The target, a type II toxin-antitoxin system HicB family antitoxin from Flavobacteriaceae: MKLSKTLLTAIVEKTGTGFSAYIKEMDGVIAVGDSLAELKNSLNESLFHHLDYLNETEGSELSTDDYTIDYHIDLQQFFDYFKVINKSAFAESYLHINKSLFRQYTKGITSLSDKKLKKISTGLHQLAHELDDISLIS

The starting design, a 64-residue minibinder: GPKGFRLITFRFRVELESGEILDQPPFIFLIESMSVSDVSDDVRRALARQFPDSVSVTELEVRQ

Predicted structure:
């Protein structure tokens, strides 16, 4: 398949007023937002403006359509923001790990292996996927 | 009071430990509820993280 996109990594930081992010692979692409959703919108706009600047100044023909952004955020910051997720229920139902140990992970008390971080990320993706196409009836 | 969306442009300078000066391309944001100073502080901190060998990150200009 010919239409592959270049993967960019957004490093997200929770701030006192919201979120900020920078693109790891591309200097000078930064965004801020007062929510994660607004941050994502802002970063896509910042990328658009940055590519437009490069096209103007360097004669490039870059488009945001040629890129995919993957967002990385610290585990503790993520769960501090997403309090709607019941940590105990999540650990039990999606991760099958000890509830108390998981709570220690989310508070930064106990270090995590890369394998455990990937397992947690996969659990979040599974939850999101299961919810994505649900419509409620009474 | 009620706030509309504001288009804000920032210019920043990064100075590296080497003494090299990296004037960043303009940052253009459409903001609604965040204050300009909070946005500026967040951008400065993000630039410091992107350039871990920086000794300073300075806002040069803010325009609406």
């Amino acid at each position: 398949m010919k239409l592959s996109k270049t993967l960019l990594t957004a490093i997200v930081e929770k701030t006192g007023t919201g979120f900020s992010a920078y693109i790891k692979e591309m200097d000078g692409v930064i965004a801020v937002g007062d929510s994660l959703a607004e941050l994502k919108n802002s970063l896509n706009e910042s990328l658009f403006h940055h590519l437009d600047y490069l096209n103007e100044t360097e004669g490039s023909e870059l488009s945001t359509d040629d890129y995919t952004i993957d967002y990385h955020i610290d585990l503790q910051q993520f769960f501090d923001y997403f309090k709607v997720i019941n940590k105990s229920a999540f650990a039990e139902s999606y991760l099958h790990i000890n509830k108390s140990l998981f709570r220690q992970y989310t508070k930064g008390i106990t270090s995590l292996s890369d394998k455990k971080l990937k397992k947690i990320s996969t659990g979040l993706h599974q939850l999101a996927h299961e919810l994505d196409d649900i419509s409620l009836i009474s | 009071g009620p706030k509309g969306f504001r288009l804000i442009t920032f210019r920043f300078r990064v100075e590296l430990e080497s003494g090299e000066i990296l004037d960043q391309p303009p940052f253009i944001f459409l903001i609604e509820s965040m204050s300009v100073s909070d946005v500026s502080d967040d951008v400065r901190r993000a630039l410091a993280r992107q350039f871990p060998d920086s000794v300073s990150v300075t806002e040069l200009e803010v325009r609406q």

The site centred on a target strand carrying I30, A31 and V32, flanked by the D27–G28 loop, a strand bearing Y22, and a helix presenting E45, H49 and Y53. The binder met it mainly through its third strand and its helix. All structures here were predicted, and every binding outcome was inferred from them rather than measured. Each step edited the best design so far, called the template.

With F27V, in the binder's third strand, predicted binding improved. Valine lay against target G28 and I30, as phenylalanine had, while binder P25, P26 and L30 gained contacts with the target helix. The smaller side chain may have let the strand settle differently. This design became the template.

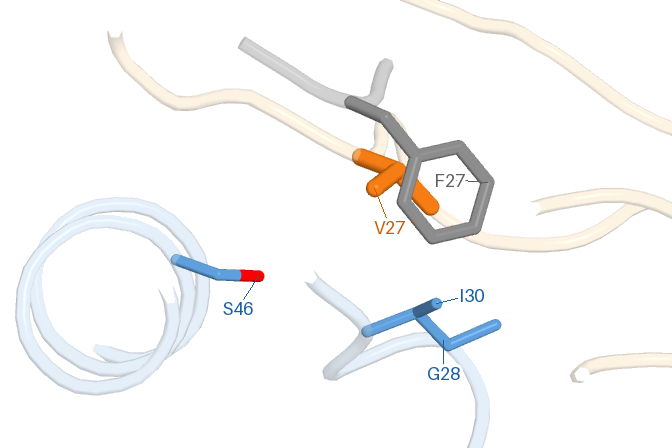
F27V beside target G28, I30 and S46, with the old side chain gray, the new one orange and target residues blue. Throughout, dashed lines are the polar contacts of just the one model drawn; some don't hold up in repeat predictions, and the text doesn't count them.

Under L30R, on the same strand, modelled binding was better. Leucine had merely rested against target E45, whereas arginine formed a salt bridge with it and added backbone hydrogen bonds to target S42 and E45. A positive charge plausibly suited this acidic neighbour, and the edit was carried forward.

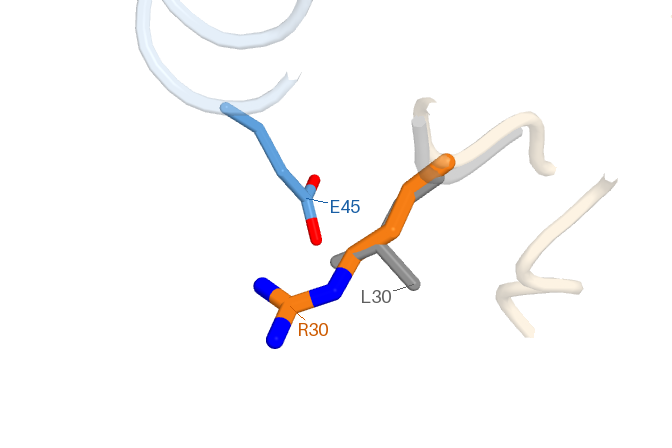
L30R beside target E45.

L7Y in the first strand and V39Y in the helix together yielded a binder predicted to grip less firmly than the template. The tyrosines kept the old partners, target H49 and V32 respectively, but binder F29 and R30 lost contacts with the target helix. Neither edit could be blamed alone, and both were dropped.

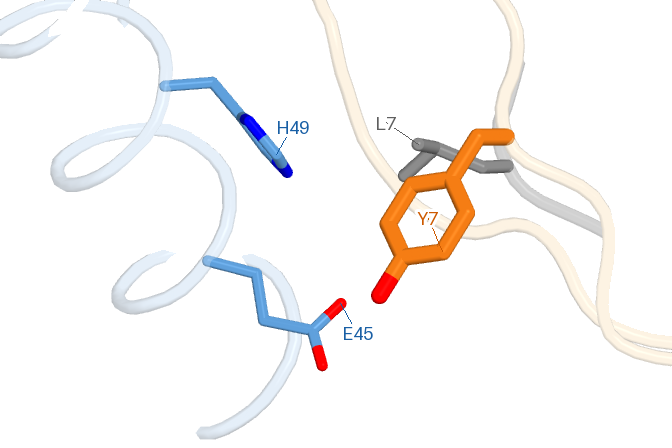
L7Y beside target E45 and H49.

The prediction for P25H, in a binder loop, placed it far below the template. Proline had touched target D27, G28, H50 and Y53; histidine reached only H49 and Y53, and binder P26 lost its hold on Y53. Proline's compact, rigid ring probably helped shape this loop to the site.

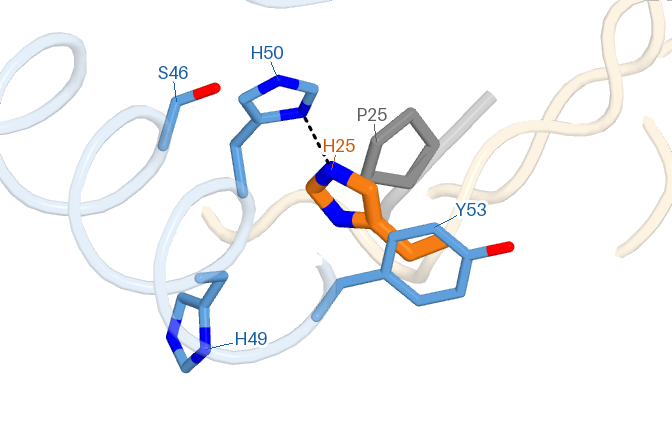
P25H near target H49, H50 and Y53, with the old binder laid onto the new pose.

Modelling the loop edit S33N suggested essentially unchanged binding. Serine had only grazed target D34, and asparagine found no steady partner, so there seemed little to lose here. The template kept its serine.

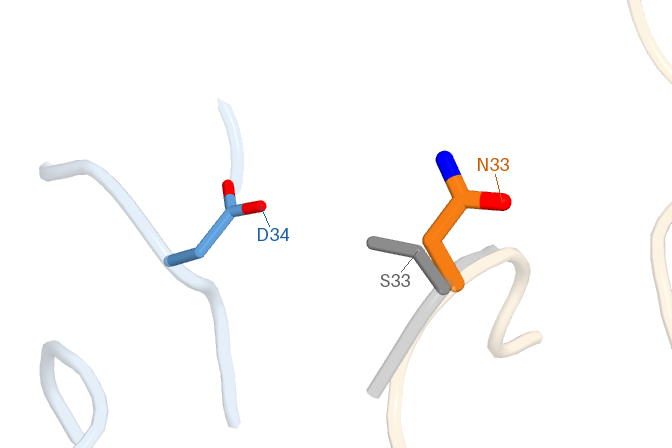
S33N beside target D34.

With Q50Y, in the binder helix, predicted binding weakened sharply. Glutamine had leaned on target Y22 and hydrogen-bonded to the backbone of target I23. Tyrosine kept the Y22 contact and bonded to target D27, but that apparently could not replace the lost backbone bond.

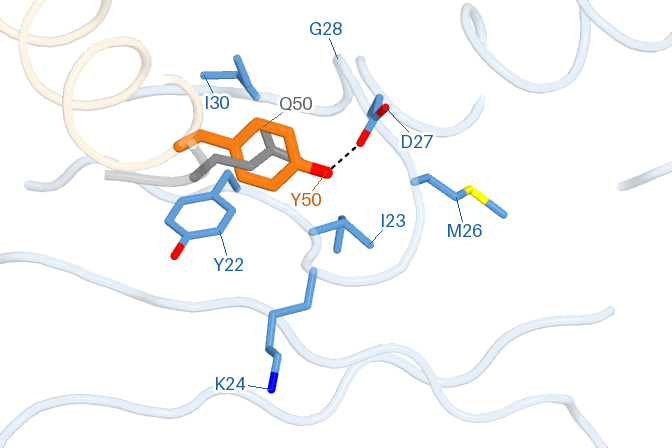
Q50Y among target Y22, I23 and D27.

Under Q50F, computed binding was also far worse. Phenylalanine spread across target Y22, D27, G28 and I30, but its side chain had no means of hydrogen-bonding to I23. Both aromatic results suggested that reaching the target backbone mattered more here than covering surface.

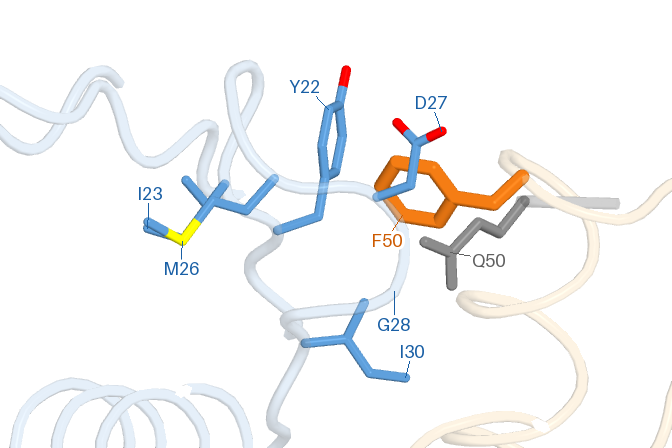
Q50F near target Y22, I23, D27 and I30, with the old binder laid onto the new pose.

The reversal V27F yielded a binder expected to hold the target less firmly. Either side chain contacted target G28 and I30, but with the ring back, the binder helix gained contacts while binder L7, P25 and F29 each lost one. This agreed with the first step, and valine stayed.

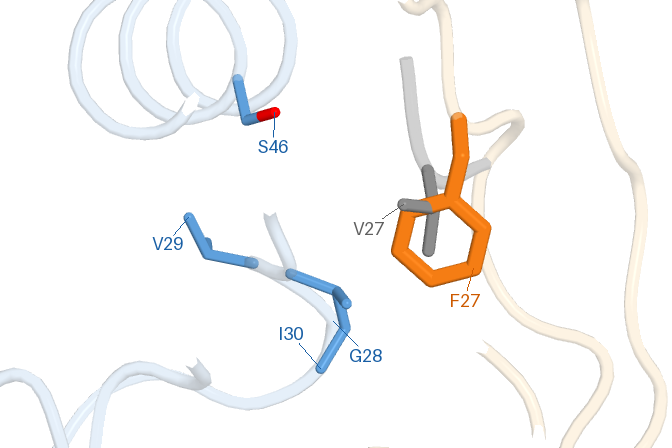
V27F beside target G28, V29 and I30.

Q50R came out about level with the template in the prediction. Arginine preserved glutamine's bond to the target I23 backbone, adding another to the K24 backbone and a salt bridge with target D27. A flexible hydrogen-bond donor thus seemed to be what this position needed. The extra bonds brought no clear gain, so glutamine remained.

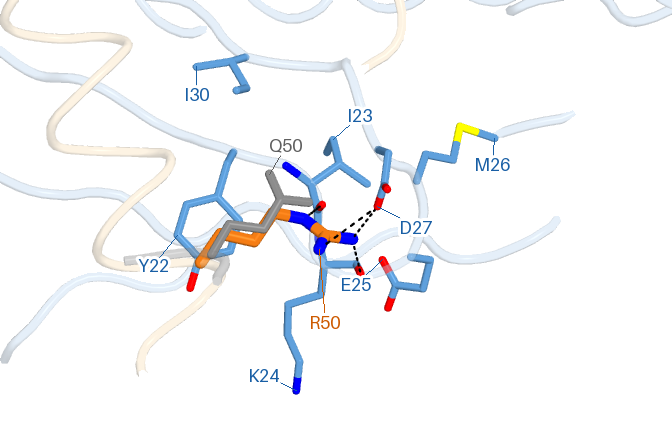
Q50R among target Y22, I23, K24 and D27.

Modelling Q24Y and F29Q together, in the second and third strands, suggested little change in binding. Where glutamine had skimmed the target loop, tyrosine rested on D27, G28 and I30 and bonded to the G28 backbone. Binder position 29 traded much of its packing for hydrogen bonds to the backbone of target I30 and V32. A gain may have offset a loss, but the edits were not separated, and neither was kept.

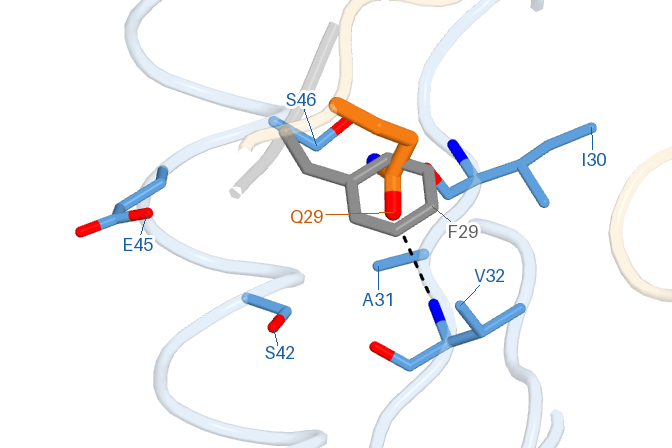
F29Q beside target I30, A31 and V32.

With I28Y, in the third strand, modelled binding weakened. Tyrosine met target H49 just as isoleucine had, while binder F29 lost target S42 and S46, and binder R30 lost its backbone bond to E45. The larger ring perhaps nudged the strand away from the target helix.

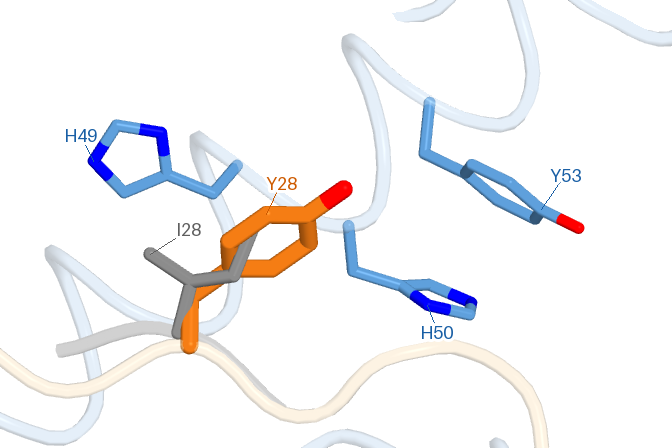
I28Y beside target H49, H50 and Y53.

Under the paired loop edits P26A and S33N, predicted binding was much worse. Asparagine now bonded to target D34, but alanine gave up proline's contact with target Y53, and binder P25 lost target D27 and H50. Since S33N alone had been neutral, P26A was the likelier cause, possibly through a loosened loop.

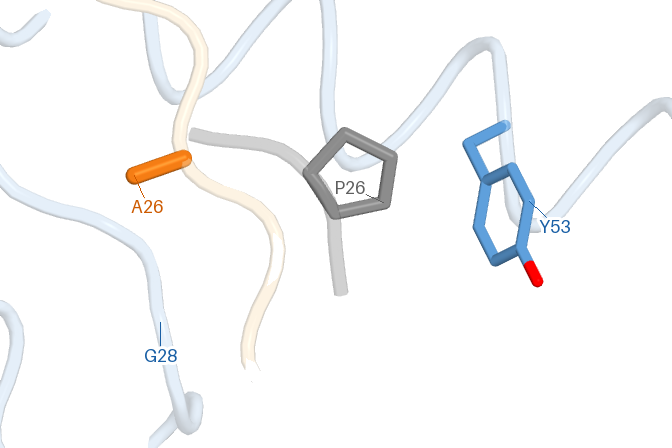
P26A near target G28 and Y53.

V27L with V39Y yielded a binder computed to grip less firmly. Leucine lost target I30 and only brushed G28, while tyrosine kept valine's contact with target V32. The lost packing offered one explanation, but V39Y had now appeared in two unfavorable pairs, so either edit could have been responsible.

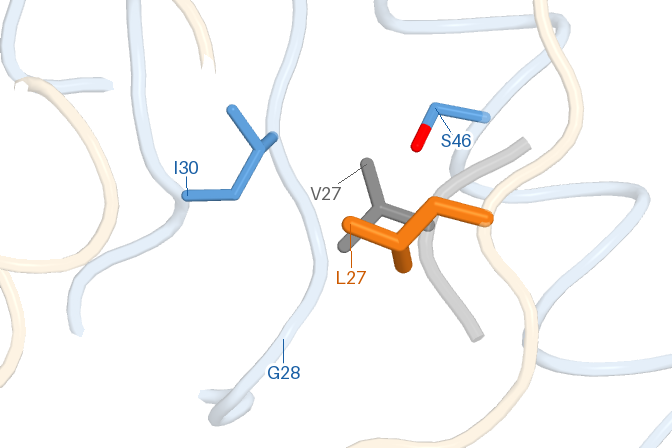
V27L near target G28, I30 and S46.

The prediction for A46M, in the binder helix, put it far below the template. Alanine had sat just within reach of target S20, Y22 and I30. With methionine, the binder could not be placed reliably, leaving no contacts to interpret. Crowding was a reasonable guess.

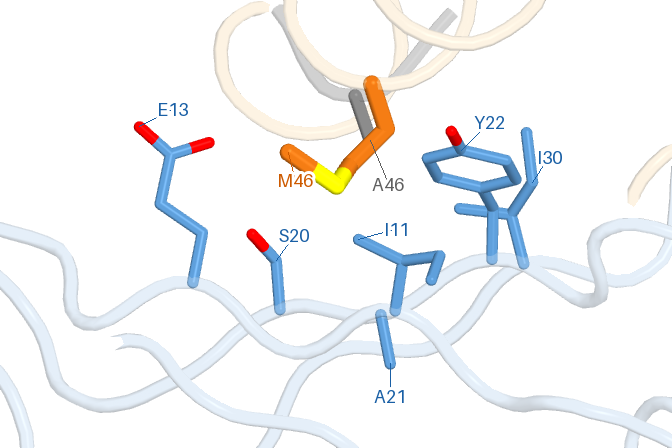
A46M near target S20, Y22 and I30.

Modelling Q24F with V27F suggested better binding. Binder F24 settled onto target D27 and G28, which glutamine had hardly reached, and F27 covered target G28 and I30 as valine had. The binder helix gained contacts with target T15, T17 and I30, although binder L7 and P25 lost some of theirs. Because V27F alone had hurt this same template, the benefit pointed to Q24F, at least alongside F27; its flat ring probably suited the open surface at a glycine. Both edits entered the template.

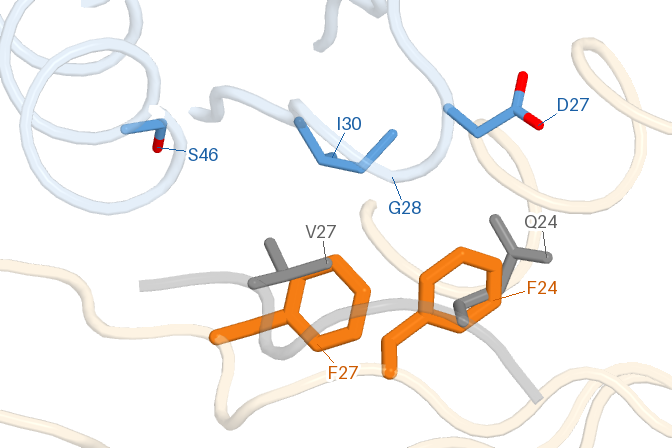
V27F and Q24F beside target D27, G28 and I30.

With F27L, predicted binding fell steeply from the new template. Leucine held on to target I30 but lost G28. Valine and phenylalanine had each spanned both residues, whereas leucine did so in neither of its appearances, which suggested that shape mattered beyond hydrophobicity.

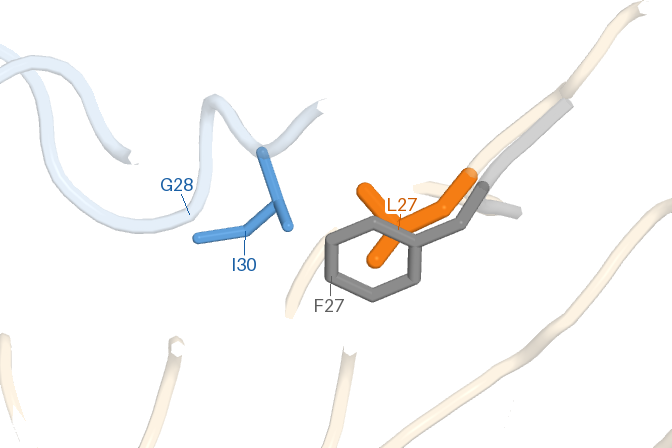
F27L beside target G28 and I30.

Under A46Q, modelled binding was worse. Alanine had rested on target I30; glutamine also reached S20, A21 and Y22 and hydrogen-bonded to E13 and S20. However, binder D38 lost target T17, and binder D42 lost T15. As with methionine, a longer side chain may have disturbed the seating of the helix, and alanine stayed.

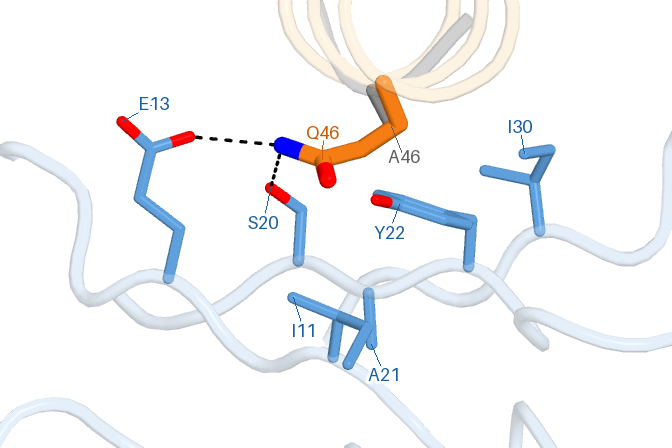
A46Q among target E13, S20, Y22 and I30.

The best design overall carried Q24F and L30R, with F27 restored, and was predicted to bind far better than the start, with a confidently modelled interface: GPKGFRLITFRFRVELESGEILDFPPFIFRIESMSVSDVSDDVRRALARQFPDSVSVTELEVRQ

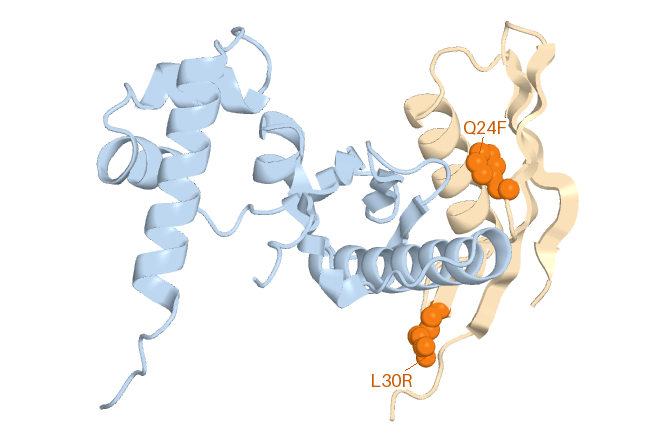
The whole final complex, with the target pale blue, the binder pale orange and the side chains that differ from the start as orange spheres.

The predictions favored a binder that covered target D27 through V32 with nonpolar side chains, here phenylalanines at 24, 27 and 29. Position 27 depended on context: valine did better while 24 was glutamine, but the best design paired two rings. Toward the target helix, the models favored prolines at 25 and 26, isoleucine at 28 against H49, and arginine at 30 opposite E45. On the binder helix, they favored a small residue at 46 and a flexible donor at 50, glutamine or arginine, able to reach the target I23 backbone. The substitutions to avoid were aromatics at 50, long side chains at 46, leucine at 27, tyrosine at 28 and replacements for the loop prolines, even when these offered new contacts.